The target is a copper-binding protein from Alphaproteobacteria: MTEPKRKSRMMRKFMMAAAISAFSTVALAQTAPVDGQITKIDQAQGKITLKHGPIKNLDMDGMTMVFAVAEPAMLKAVKVGDKVKFEADRVNGRLTVTMIAKAN

The starting design is a 94-residue minibinder: SLSAKERLILILENDEKLDKFLEIYETGLREDIAEESPKIAEQLDKALESGSDEDVDALIEEVRNHDDEAELNYILWYAEQASPELKEFLKAQQ

This is the structural model for those sequences.
Amino acid sequence: MTEPKRKSRMMRKFMMAAAISAFSTVALAQTAPVDGQITKIDQAQGKITLKHGPIKNLDMDGMTMVFAVAEPAMLKAVKVGDKVKFEADRVNGRLTVTMIAKAN
Amino acid sequence: SLSAKERLILILENDEKLDKFLEIYETGLREDIAEESPKIAEQLDKALESGSDEDVDALIEEVRNHDDEAELNYILWYAEQASPELKEFLKAQQ
């Protein structure tokens, strides 16, 4: 009819703990757009320099930092001085901009 | 708060932290730095090899001469990832 009493109680404990941990972990692990301003673009090397706010998924404080770009086309849509929102992560061990858009 | 020199010296004075940073450095970080700033990569090599205040000062001076704050921040960020304790200490100084 139903699960054994002992197994069912253990499942509820694990589900509640896992659900709480999963929600917290997923929310904390999600990338979020970061405010930045472009200070340099290196089209030939596919790099961009951003003066940016904190980046939580990298545990990085606000600073001026060099990033690779995930796709060269990202650099064609922006210029030095632009205020942007962007996302960054480690890609093959390199700090990489994975999304970038001009800020409204 | 700790200066960039003080942060680098903390890594250089601790064998475990230096070993962890060198692993990252040799895996691809050195090449990445050298693509943008070959002289900074060369000066960083000297500082990592010698561990001396003189070579750290020369690295900081090279950064200043080329207005390359972003590259120094890049180096320090990876160095901070080499040691959770150092990173938390440096974070508390901000």
């Amino acid at each position: 009819m139903t699960e054994p009493k002992r197994k069912s109680r253990m499942m509820r404990k694990f589900m509640m703990a896992a659900a709480i941990s999963a929600f917290s972990t997923v929310a904390l692990a999600q990338t979020a757009p970061v405010d930045g301003q472009i200070t340099k673009i290196d089209q030939a090397q596919g790099k961009i320099t951003l003066k940016h706010g904190p980046i939580k998924n990298l545990d990085m404080d606000g600073m001026t930092m060099v990033f690779a770009v995930a796709e060269p086309a990202m650099l064609k849509a922006v210029k030095v001085g632009d205020k942007v929102k962007f996302e960054a992560d480690r890609v093959n061990g390199r700090l990489t901009v994975t999304m970038i858009a001009k800020a409204n | 708060s700790l200066s960039a020199k003080e942060r680098l010296i903390l890594i250089l004075e601790n064998d475990e932290k230096l070993d962890k940073f060198l692993e990252i450095y040799e895996t691809g970080l050195r090449e990445d730095i050298a693509e943008e700033s070959p002289k900074i990569a060369e000066q960083l090599d000297k500082a990592l090899e010698s561990g001396s205040d003189e070579d750290v000062d020369a690295l900081i001076e090279e950064v200043r001469n080329h207005d390359d704050e972003a590259e120094l921040n890049y180096i320090l960020w990876y160095a901070e990832q080499a040691s959770p304790e150092l990173k938390e200490f440096l974070k508390a100084q901000q």

The site lies mostly on the target's strands and loops. The binder's helix 6 rests on a largely hydrophobic patch formed by target M60, M63, T64, M65 and L95. Acidic residues on helix 3 face target K40, K47 and R94, while lysines on helix 7 reach target D59. Every structure and every effect on binding described here comes from computation, with nothing measured. Each step mutates the parent, meaning the best design so far.

Binder Y74, on helix 6, lies against target M65 and L95. Is it true that Y74I would leave binding unaffected?

Yes, predicted binding is essentially unaffected, and the parent stays. The binder shifts, with I74 keeping both contacts and adding target V66. An aromatic ring seems dispensable here.

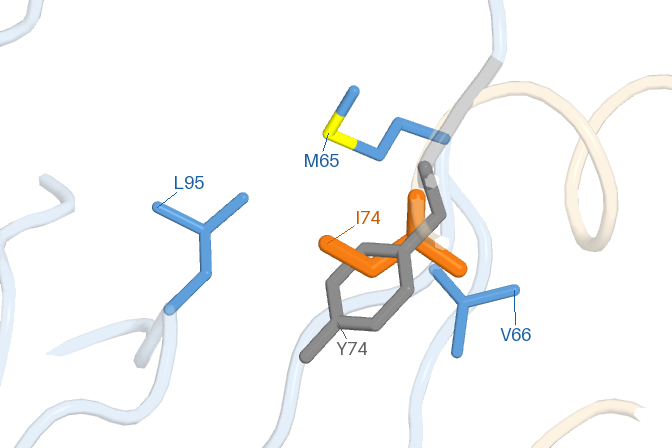
Y74I is shown near target M65, V66 and L95, with the old side chain gray, the new one orange and target residues blue. Only one of the repeated predictions is pictured each time, with dashes for its possible hydrogen bonds; only those that persist from model to model count as bonds in the text.

On helix 6, N73 touches target M63 and hydrogen-bonds to the T64 backbone, while Y78 touches target L95 and bonds to the G93 backbone. Is binding stronger or weaker with N73Y/Y78W?

Much weaker, by prediction. The variant has no reliable placement, so its contacts are unknown. Added bulk and the loss of both hydrogen bonds are plausible causes, but neither mutation can be blamed alone.

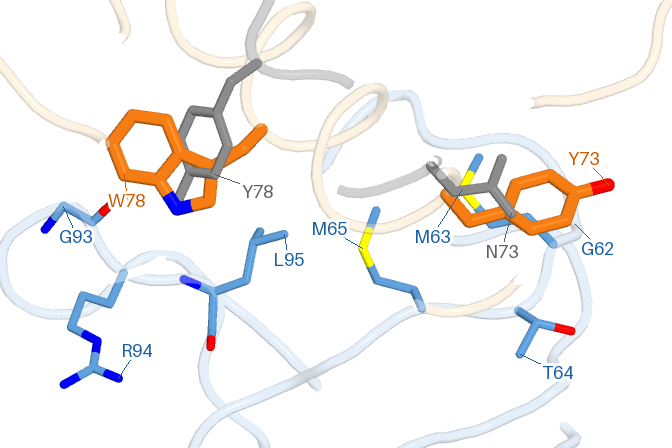
N73Y/Y78W is shown with target M63, T64, G93 and L95.

Binder A70, also on helix 6, sits against target T64 and M65, and binder Y74 against M65 and L95. If A70W/Y74W goes in, is the complex more or less stable?

Far less stable in the prediction, with no dependable binding geometry. Two tryptophans a turn apart may be too bulky for the helix to lie close to the target strand.

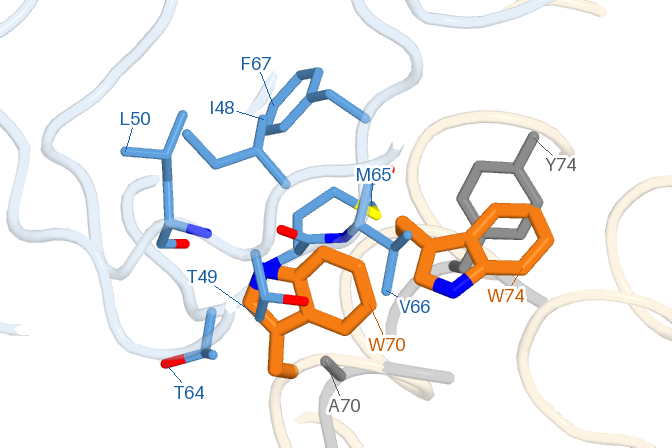
A70W/Y74W appears beside target T49, T64, M65 and V66.

Is it true that N73L alone, replacing the asparagine that meets target M63 and the T64 backbone, would make no difference?

No, binding is predicted to drop, and the binder's position becomes uncertain. Leucine's side chain cannot form hydrogen bonds, which suggests that the small amide's link to the target backbone matters.

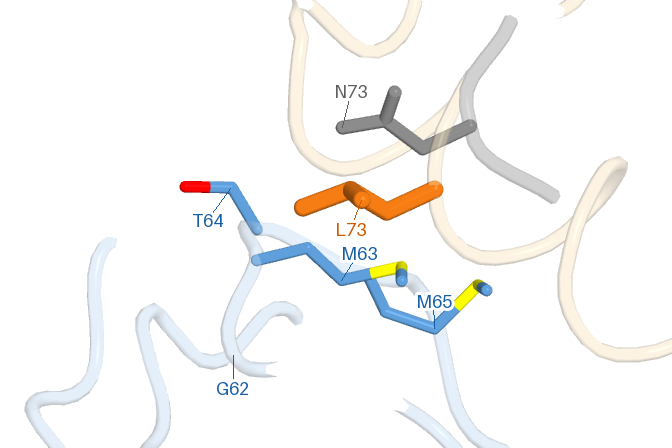
N73L is drawn with target G62, M63, T64 and M65.

Y74R puts a positive charge where tyrosine meets target M65 and L95. Which word fits its binding, stronger or weaker?

Neither; it is computed to be about equal. In a shifted pose, R74 touches target M65 and V66, and binder N73 also reaches M65. Arginine's long stem may substitute for the ring, though its charge sits close to that of target R94.

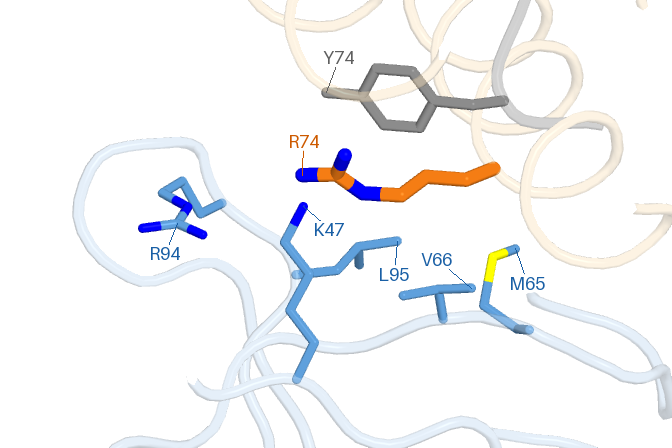
Y74R is shown among target M65, V66, R94 and L95.

Binder Q81, on helix 6, only grazes target L58 and R90, and binder Q94, at the chain's end, has no lasting contact. Would Q81F/Q94L make the complex more or less stable?

The modelled complex is about equally stable. The pose changes and F81 rests against target R90, while L94 still finds no steady partner. Extra packing at this edge appears to add little.

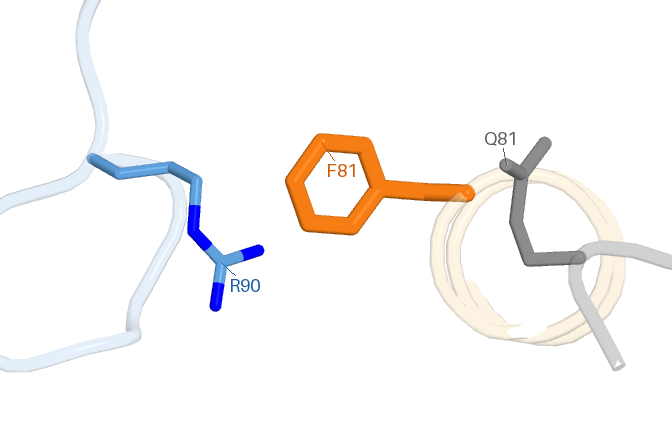
Q81F appears beside target R90.

Is it true that Y74W by itself, enlarging the ring that lies on target M65 and L95, would leave binding unchanged?

No, predicted binding falls, and no trustworthy pose emerges. Since isoleucine and flexible arginine are tolerated, the likely difficulty is tryptophan's broad, rigid shape.

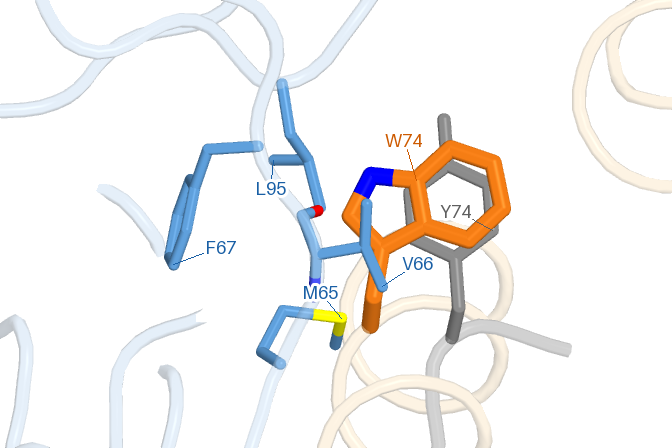
Y74W is drawn with target M65, V66, F67 and L95.

Binder E35, on helix 3, forms salt bridges with target K47 and R94, and binder A70 nestles against target T64 and M65. Is E35Q/A70L a stronger or weaker binder?

Weaker, as computed, with no settled position on the target. Glutamine removes the charge behind those bridges, and leucine may crowd a space suited to alanine. Either or both could be responsible.

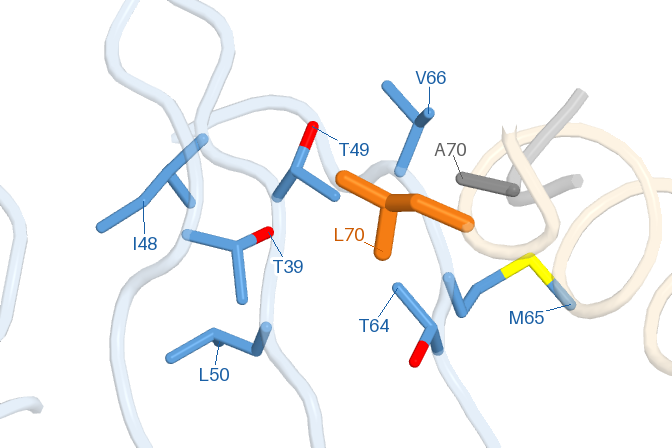
A70L is shown near target T49, T64, M65 and V66.

The parent is still the starting design, with Y74 against target M65 and L95. If Y74T goes in, is the complex more or less stable?

It is predicted to be far more stable, and this variant becomes the parent. T74 still touches target M65 and adds a hydrogen bond to the V66 backbone. Binder E35 gains a backbone hydrogen bond to target K47 and packing against R94, and binder E36 meets target V66, although N73 loses target M63. Isoleucine is similarly branched yet brings no gain, so the likely advantage is a hydroxyl on a short side chain, able to bond to the strand at close range.

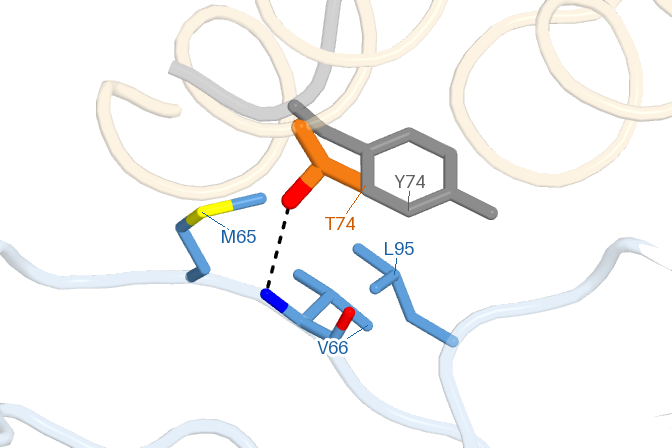
Y74T appears with target M65, V66 and L95.

On helix 3, E35 now engages target K47 and R94, while E36 pairs with target K47 and touches V66. Is it true that E35D/E36L would leave binding unaffected?

No, binding is expected to rise, and both mutations carry forward. The pose shifts, with D35 retaining both salt bridges and the backbone bond, L36 lying against target V66, and binder Y78 losing a contact with target R94. Leucine plausibly suits valine better than a charged side chain does, but this step does not separate the two mutations.

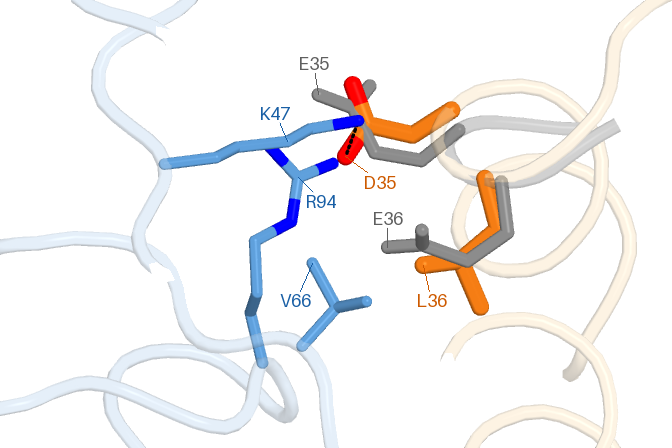
E35D/E36L is drawn with target K47, V66 and R94.

Binder D32, on helix 3, makes a salt bridge with target R94. Does D32Q make binding stronger or weaker?

Stronger, by prediction, so it joins the parent. Q32 hydrogen-bonds to the backbone of target G93, and binder E31 takes up a bridge to R94. Binder W77 gains a bond to the target's L58 backbone, while D35 loses its packing against R94. The benefit may come from adding backbone bonds while a neighbor maintains the charge pairing.

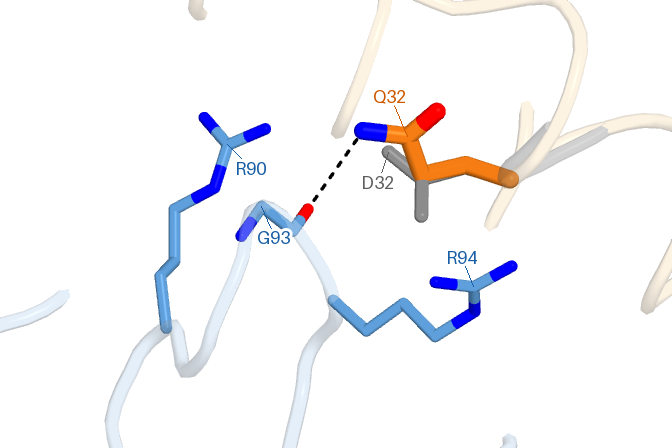
D32Q is shown beside target R90, G93 and R94.

Binder A70 touches target T64 and M65, while W77, on helix 6, lies among target L58, M60, M65, R90 and L95. Would the complex be more or less stable with A70H/W77M?

Much less stable, as modelled. The binder moves, with H70 against target T49 and T64, and M77 reaching only M60 and M63. Binder K87 loses its bridge to target D59, and new contacts elsewhere, such as binder E71 with target K47, do not compensate. Losing the broad tryptophan ring probably costs packing, though histidine's bulk may also contribute.

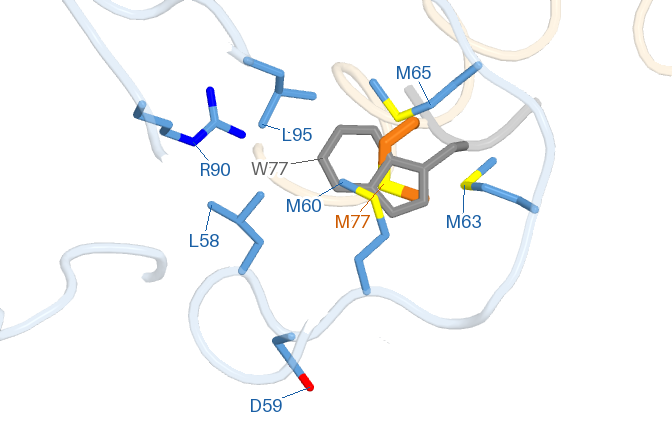
W77M appears among target L58, M60, M63, M65, R90 and L95.

Binder E31, on helix 3, pairs with target R94, and E71, on helix 6, just brushes target V66. Is it true that E31N/E71N would leave binding as it is?

No, computed binding drops. In the altered pose, N31 hardly reaches R94, N71 remains marginal, and W77 loses its bond to target L58. Despite new bridges elsewhere, the missing E31 bridge is a likely cause, although that mutation is not tested alone.

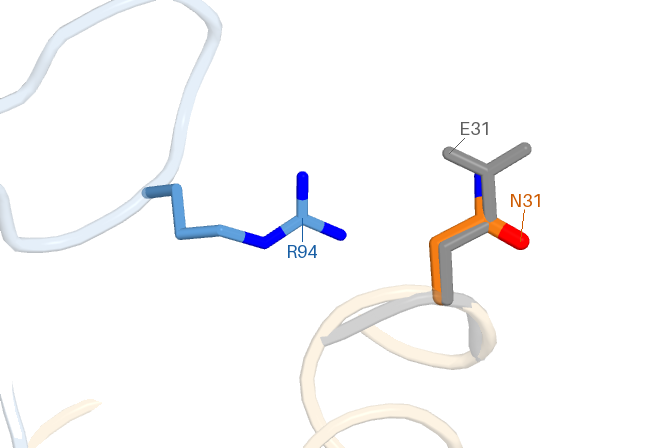
E31N is drawn next to target R94.

Binder T27, on helix 2, has no regular contact with the target, and Q32 bonds to the backbone of target G93. Which describes binding with T27E/Q32I, stronger or weaker?

Neither; the prediction is about equal, and the parent stays. E27 remains unengaged, while the pose shifts to put I32 against target R94 and T74 against target V66. This packing may offset the lost bonds to the target's G93 and L58 backbones.

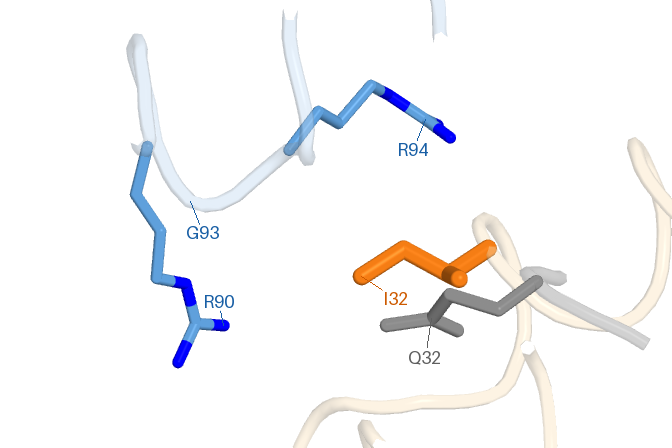
Q32I is shown with target R90, G93 and R94.

Binder Q81 skims target L58, D59 and R90. If Q81E goes in, is the complex more or less stable?

About equally stable, by computation, so the mutation is not kept. E81 forms a salt bridge with target R90, but K87 loses its bridge to target D59 and W77 parts from target L58. The changes seem to cancel.

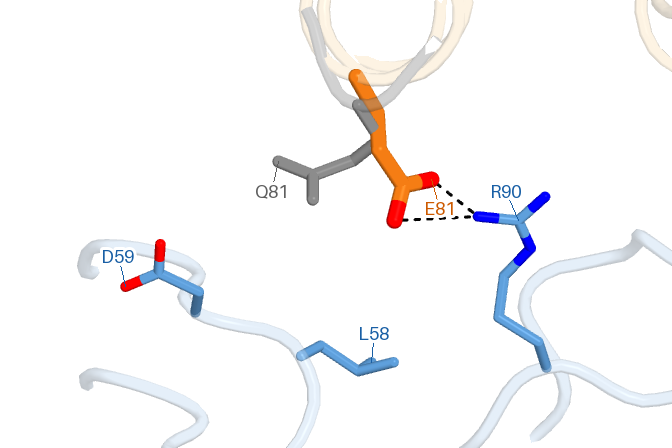
Q81E appears near target L58, D59 and R90.

Binder D35 has a backbone hydrogen bond to target K47 and a bridge to R94, while H66, in a binder loop, has no steady partner. Is it true that D35E/H66L would leave binding unaffected?

Yes, predicted binding is essentially the same, and the parent stays. E35 keeps both interactions and leans on R94, while L66 remains unengaged. The pose shifts, bringing binder L18 and D19 to target R9 and R12 without evident benefit. Either acid seems to serve at position 35.

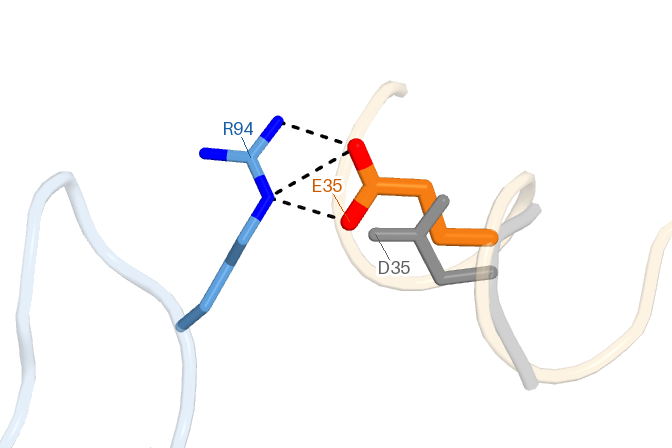
D35E is drawn beside target R94.

The best design overall carries D32Q/E35D/E36L/Y74T. It has a confidently modelled interface and is predicted to bind far better than the start: SLSAKERLILILENDEKLDKFLEIYETGLREQIADLSPKIAEQLDKALESGSDEDVDALIEEVRNHDDEAELNTILWYAEQASPELKEFLKAQQ

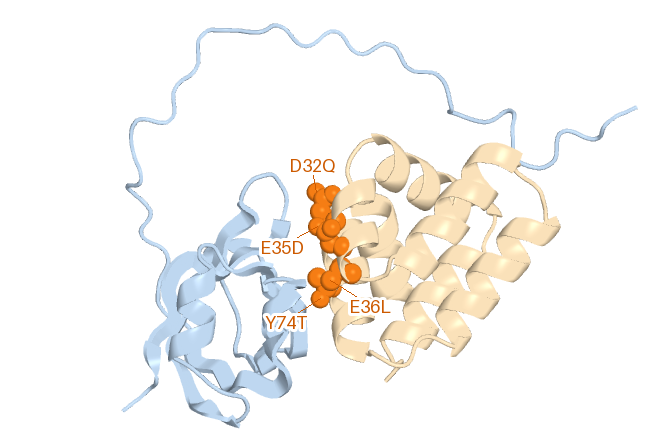
The final complex is shown with the target pale blue, the binder pale orange and the side chains that differ from the start as orange spheres.

What does this target want from a binder?

The predictions favor a close-fitting helix 6 that combines packing with hydrogen bonds to the target backbone. The clearest gain is threonine at binder position 74, bonding to target V66. Around it, the favored design keeps small A70 against target T64 and M65, polar N73 at the T64 backbone, and aromatic W77 and Y78 over target R90 and L95. Positions 70, 77 and 78 change only in paired mutations, so their individual importance is less certain.

On helix 3, the predictions favor acids at 31 and 35 facing target R94, an uncharged residue such as glutamine at 32, and leucine at 36 against target V66. Binder D68 and K87 add salt bridges to target K40 and D59, respectively.

They disfavor tryptophan at 74 and leucine at 73, as well as combinations that enlarge A70, replace W77 or remove the charge at 31 or 35. New contacts from position 81 bring no predicted gain.